The target was the cold shock-like protein from Thermotoga maritima.

Target sequence: MRGKVKWFDSKKGYGFITKDEGGDVFVHWSAIEMEGFKTLKEGQVVEFEIQEGKKGPQAAHVKVVE

Starting minibinder sequence: SRKEREALEDLAQQLLQQILGLMAKKKRAKALRTVRKLERAVRRLGGISPEKVRNVRSAVRSGNKKALNDAAIDLAEEIEEVMQ

Predicted starting complex, target first:
Amino acid sequence: MRGKVKWFDSKKGYGFITKDEGGDVFVHWSAIEMEGFKTLKEGQVVEFEIQEGKKGPQAAHVKVVE
Amino acid sequence: SRKEREALEDLAQQLLQQILGLMAKKKRAKALRTVRKLERAVRRLGGISPEKVRNVRSAVRSGNKKALNDAAIDLAEEIEEVMQ
Repeated sequence: MRGKVKWFDSKKGYGFITKDEGGDVFVHWSAIEMEGFKTLKEGQVVEFEIQEGKKGPQAAHVKVVE
Repeated sequence: SRKEREALEDLAQQLLQQILGLMAKKKRAKALRTVRKLERAVRRLGGISPEKVRNVRSAVRSGNKKALNDAAIDLAEEIEEVMQ
């Protein structure tokens, strides 16, 4: 599914994605598919999956597309 | 206290990210020094399998980027589990 990065704190390593269908989903840096320091920026378009985490649903296999 | 454990988690997650960044820039010596800081932070946090930290160190020493990425994610997930 697709969404846009709402915010991401690169120091803490987490943030939220707003889904295109509506609603926010938590994202941790370990779910981001990129080399090196894994981070996102507000407004980036991402593709991702939702998986059940221990604190509820969270993003998985997050790829920056734009 | 809970604030202290949260600070240790934040530090450990940040150090893991720094190691990934340093190895992408081919700064292995600095990455190994950062691994030692990670080892201390994880030890203070407690409840983390020592093997997971050793896997990060081994991957940094070998320069194996895939092994490093896998070990870092595995350790990051265990750190999150301990904080539950």

Every structure here was generated by a model, and every effect on binding was predicted from those structures rather than measured.

## Variant 1: L20W

L20W was predicted to diminish binding sharply relative to the starting design, our initial baseline. Leu20, on the binder's first helix, had rested against target Trp29 and Gly36. With tryptophan there, the binder could not be placed reliably, perhaps because the ring was too large for the space.

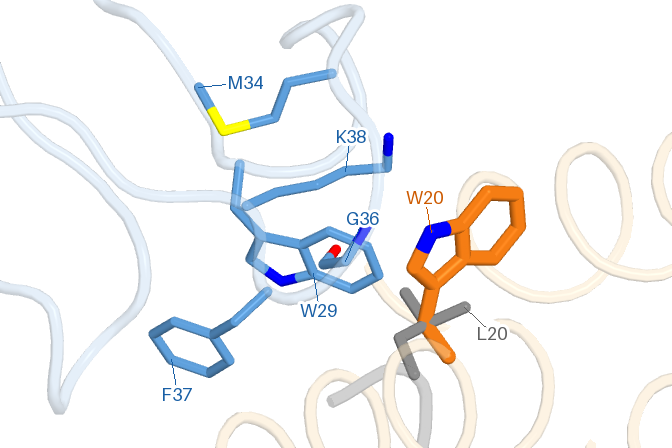
L20W near target Trp29, Gly36 and Phe37, with the old side chain in gray, the new one in orange and target residues in blue. Each close-up shows one of several predicted models, with close polar atoms joined by dashes; some don't hold up in repeat predictions, and the text doesn't count them.

## Variant 2: G21Y+E80S

With G21Y+E80S, predicted binding was greatly reduced. On helix 1, Tyr21 lay against target Phe37, which glycine had only grazed. On helix 4, Ser80 gave up the hydrogen bond and packing that glutamate had made with target His28, and binder Glu81 lost target Lys54. Either mutation, or both, could have been responsible.

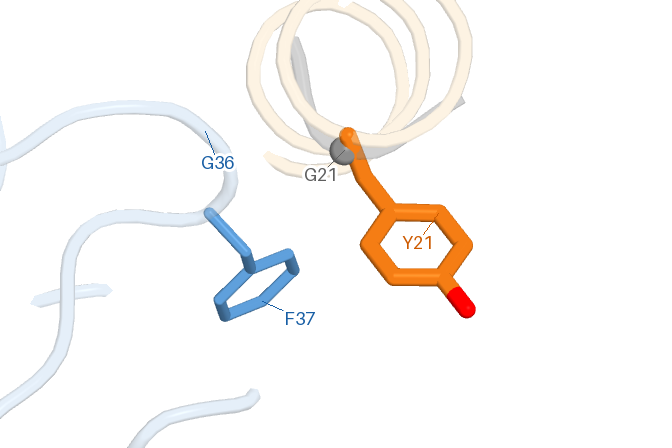
G21Y beside target Gly36 and Phe37.

## Variant 3: E80M

E80M was predicted to boost binding and became part of the baseline. Methionine lost the hydrogen bond to target His28 but still packed against that residue. This suggested that a nonpolar surface suited the histidine ring better than a carboxylate, which is costly to strip of water.

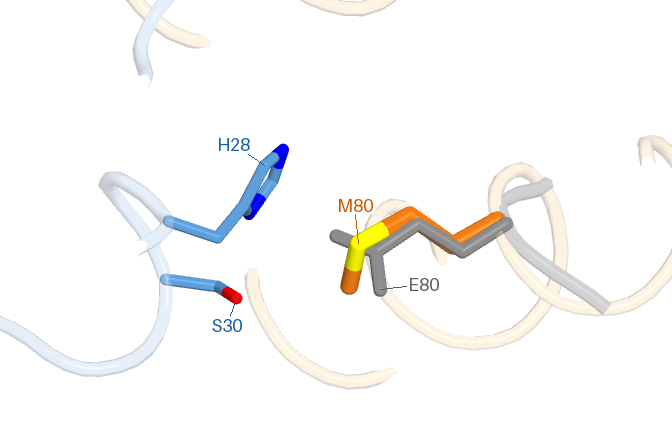
E80M with target His28 and Ser30.

## Variant 4: Q13M

Q13M reduced predicted binding by a wide margin. Gln13, on binder helix 1, had formed a hydrogen bond with target Trp29, and the variant yielded no trustworthy complex. Methionine is similar in length but lacks the amide, so the polar tip probably mattered.

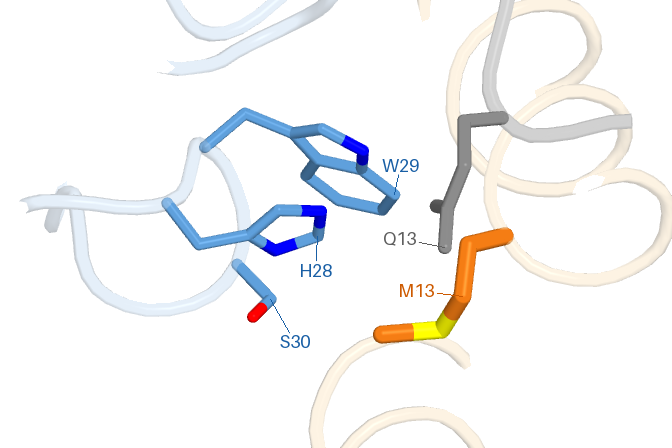
Q13M next to target His28, Trp29 and Ser30.

## Variant 5: Q17Y

Predicted binding was reduced by Q17Y. Gln17, on binder helix 1, had touched target Trp29, Phe37 and Lys38 and hydrogen-bonded to the Lys38 backbone. Tyrosine kept all of this and also reached target Ser10 through Gly13. But the binder shifted, breaking the salt bridge from its Asp10 to target Lys12 and the hydrogen bond from its Gln13 to target Trp29. Making room for the ring apparently cost more than the new contacts returned.

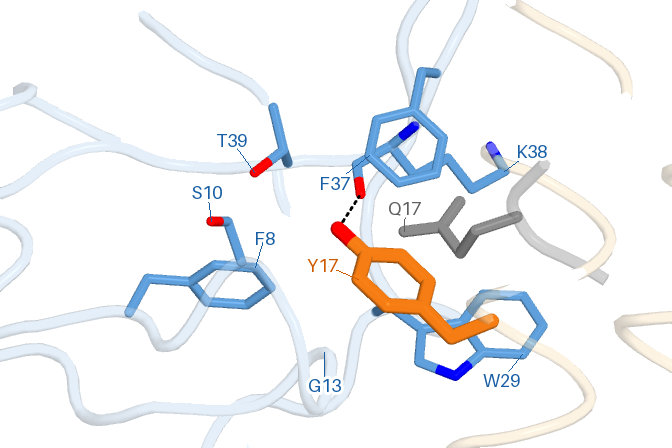
Q17Y among target Ser10, Gly13, Trp29, Phe37 and Lys38.

## Variant 6: M80T

M80T was predicted to diminish binding. Threonine only brushed target His28, where methionine had packed, and was probably too short for the job. The end of the binder found new contacts, Met83 with target Tyr14 and Gln84 with target Phe26 and Lys55 in place of Lys54, but these did not make up the difference.

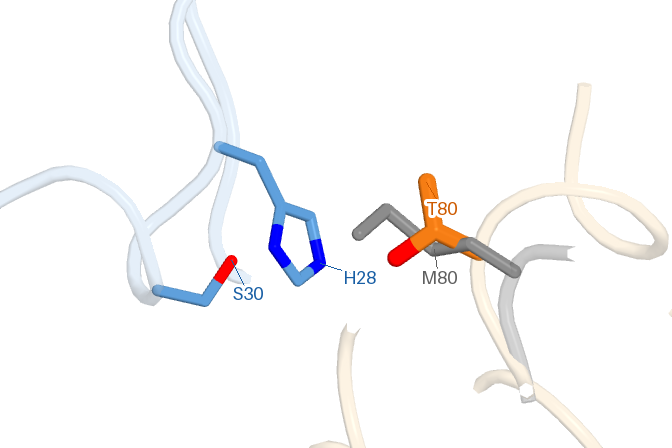
M80T alongside target His28 and Ser30.

## Variant 7: Q13D

With Q13D, predicted binding was reduced. Aspartate kept a hydrogen bond to target Trp29, packed against it and added a bond to target His28, so the contacts did not explain the loss. One possibility was a penalty for partly burying a charge.

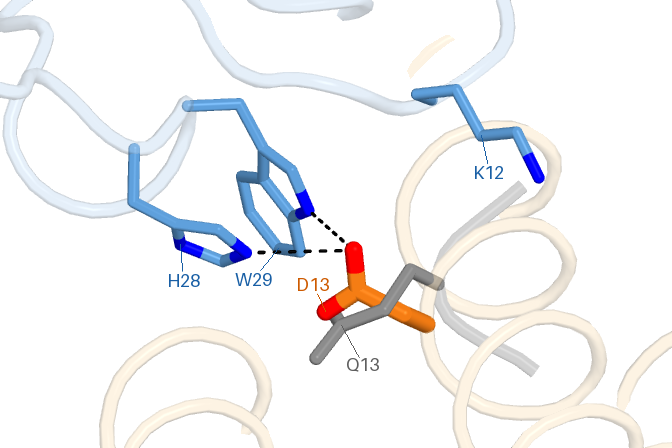
Q13D near target Lys12, His28 and Trp29.

## Variant 8: Q17N

Q17N improved predicted binding and joined E80M in the baseline. Asparagine preserved glutamine's packing against target Trp29, Phe37 and Lys38, along with the bond to the Lys38 backbone. Binder Leu20 now reached that lysine too. An amide shorter by one carbon may have let the helix settle more snugly.

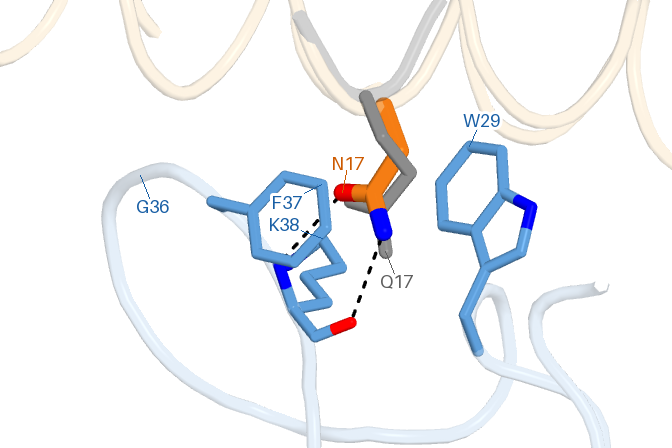
Q17N with target Trp29, Gly36, Phe37 and Lys38.

## Variant 9: E51R+N69D

E51R+N69D left predicted binding essentially unchanged and was not kept. Position 51, on binder helix 3, had no lasting contact with the target before or after. On helix 4, Asp69 turned a hydrogen bond with target Lys38 into a salt bridge, while the bridge from binder Lys65 to target Glu35 disappeared. The gain and loss may have cancelled.

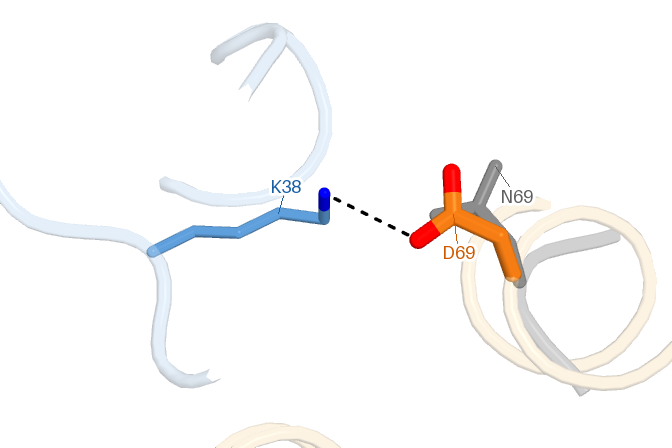
N69D beside target Lys38.

## Variant 10: L16M+K65A

The pair L16M+K65A was predicted to diminish binding. Met16, on helix 1, leaned on target Trp29 as leucine had. Ala65, on helix 4, could not maintain the salt bridge to target Glu35, and the bridge from binder Asp10 to target Lys12 gave way to simple packing. Losing those charge pairs was a plausible cause, though neither mutation was tried alone.

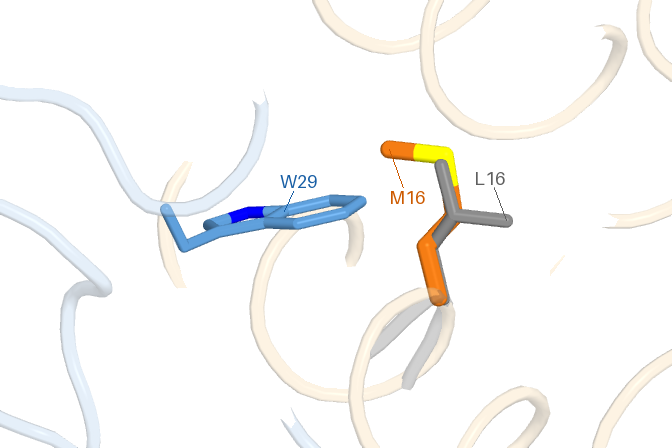
L16M next to target Trp29.

## Variant 11: A72W+Q84W

Predicted binding was strongly reduced for A72W+Q84W. Ala72, on binder helix 4, had skimmed target Trp29, and the binder's terminal Gln84 had rested on target Lys55. No dependable arrangement emerged with the two tryptophans. Crowding near Trp29 was one possible reason, but their effects could not be separated.

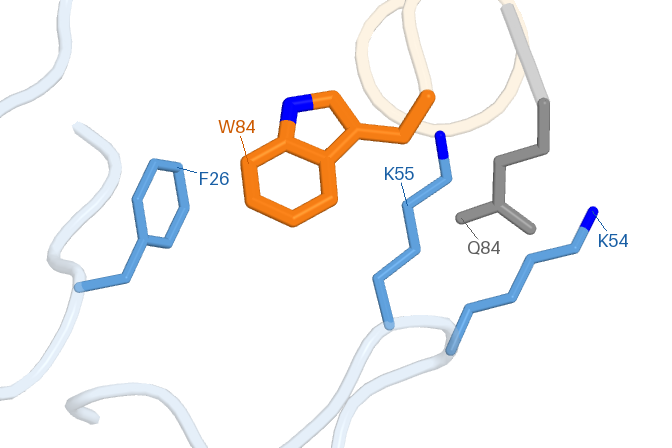
Q84W near target Phe26, Lys54 and Lys55.

## Variant 12: N17W+A24L

N17W+A24L was predicted to diminish binding severely. On binder helix 1, Asn17 had nestled among target Trp29, Phe37 and Lys38, while Ala24 had scarcely reached target Glu35 and Gly36. The variant's placement was too uncertain to interpret. Excess bulk at position 17 would have fitted the tyrosine result, although Leu24 may have contributed.

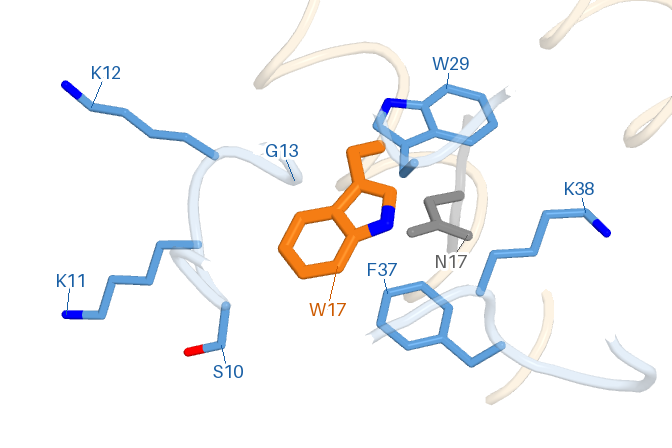
N17W among target Ser10, Lys11, Trp29, Phe37 and Lys38.

## Variant 13: L20G

L20G reduced predicted binding. Leucine had covered target Trp29, Gly36 and Lys38, whereas glycine made only glancing contact with Gly36 and Phe37. Binder Lys65 and Asn69 also lost their polar links to target Glu35 and Lys38, respectively. Removing the side chain likely left a gap and may have loosened the helix.

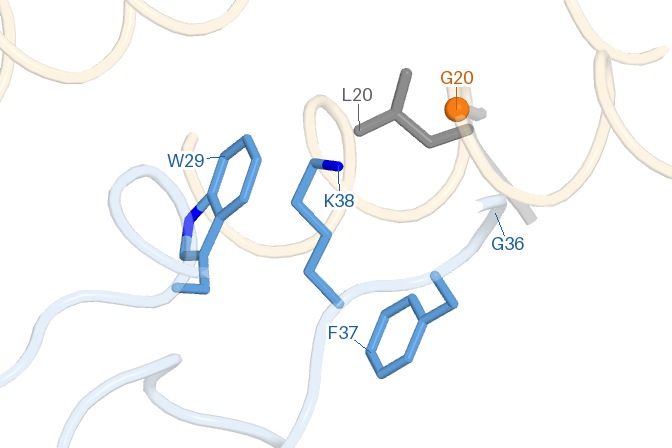
L20G with target Trp29, Gly36, Phe37 and Lys38.

## Variant 14: L20N

For L20N, predicted binding was probably reduced, and leucine stayed. Asparagine held on to target Gly36 but lost Trp29 and Lys38, and binder Gln13 now bonded to Trp29 through a backbone contact. Together with the tryptophan and glycine variants, this pointed to a preference for a medium-sized, nonpolar side chain.

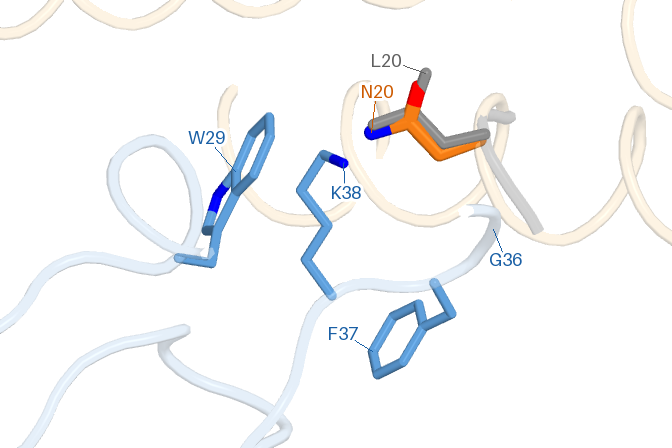
L20N alongside target Trp29, Gly36, Phe37 and Lys38.

## Variant 15: Q14Y+M80L

Q14Y+M80L was predicted to boost binding, and both mutations entered the baseline. On binder helix 1, Gln14 had hardly met target Lys11, but tyrosine packed against both Lys11 and Phe37. An aromatic ring is well suited to lying along a lysine's carbon chain or against another ring. Leu80 retained methionine's contact with target His28. This variant alone could not show which mutation helped.

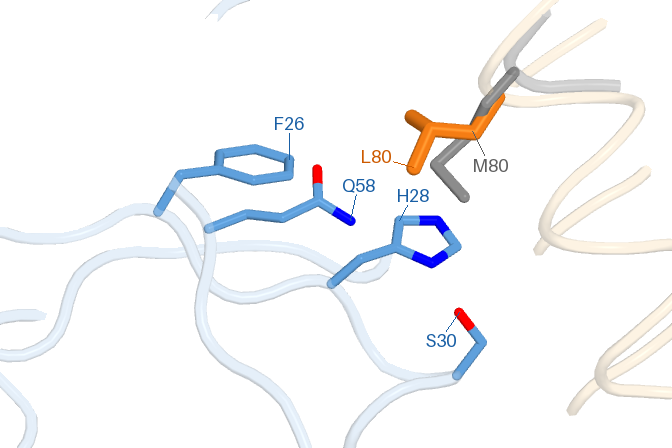
M80L near target Phe26, His28, Ser30 and Gln58.

## Variant 16: L80M

After the reversal L80M, predicted binding was about the same, so the baseline kept leucine. Both side chains sat against target His28 and appeared interchangeable. Because binder Tyr14 was present in both designs, the preceding gain most likely came from Q14Y.

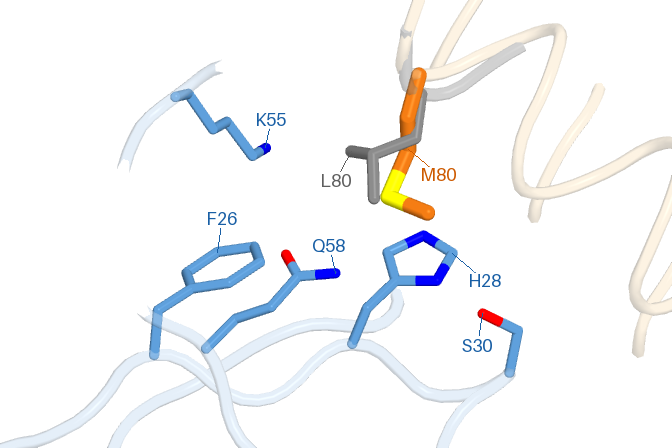
L80M with target Phe26, His28, Ser30, Lys55 and Gln58.

## The resulting design

The best design overall was variant 15, which carried Q14Y+Q17N+E80L relative to the start. Its predicted binding was greatly improved, and its interface was modelled with confidence.

Final sequence: SRKEREALEDLAQYLLNQILGLMAKKKRAKALRTVRKLERAVRRLGGISPEKVRNVRSAVRSGNKKALNDAAIDLAEEILEVMQ

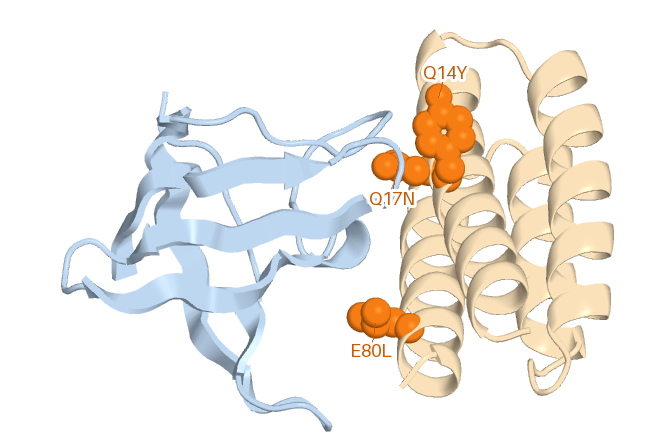
The whole final complex, with the target in pale blue, the binder in pale orange and side chains that differ from the start as orange spheres.

## What the predictions favored

The predictions favored a binder that surrounded target Trp29 using helices 1 and 4. Binder Leu16, Leu20 and Ala76 supplied nonpolar packing, and at position 20 leucine outperformed tryptophan, glycine and probably asparagine. Neutral amides did best at two nearby binder positions: Gln13, hydrogen-bonded to target His28 and Trp29, and the compact Asn17, bonded to the backbone of target Lys38.

Around that center, the preferred binder had an aromatic residue at position 14, against target Lys11 and Phe37, and leucine or methionine at position 80, against target His28. Binder Asp10 formed a salt bridge with target Lys12, Asn69 hydrogen-bonded to target Lys38, and Gln84 lay on target Lys55, though none of these three was mutated alone.

The predictions argued against large rings at binder positions 17 and 20, methionine or aspartate at 13, and a short polar or acidic residue at 80. They also cautioned against simply adding contacts: Tyr17 and Asp13 each touched more of the target, yet both reduced predicted binding.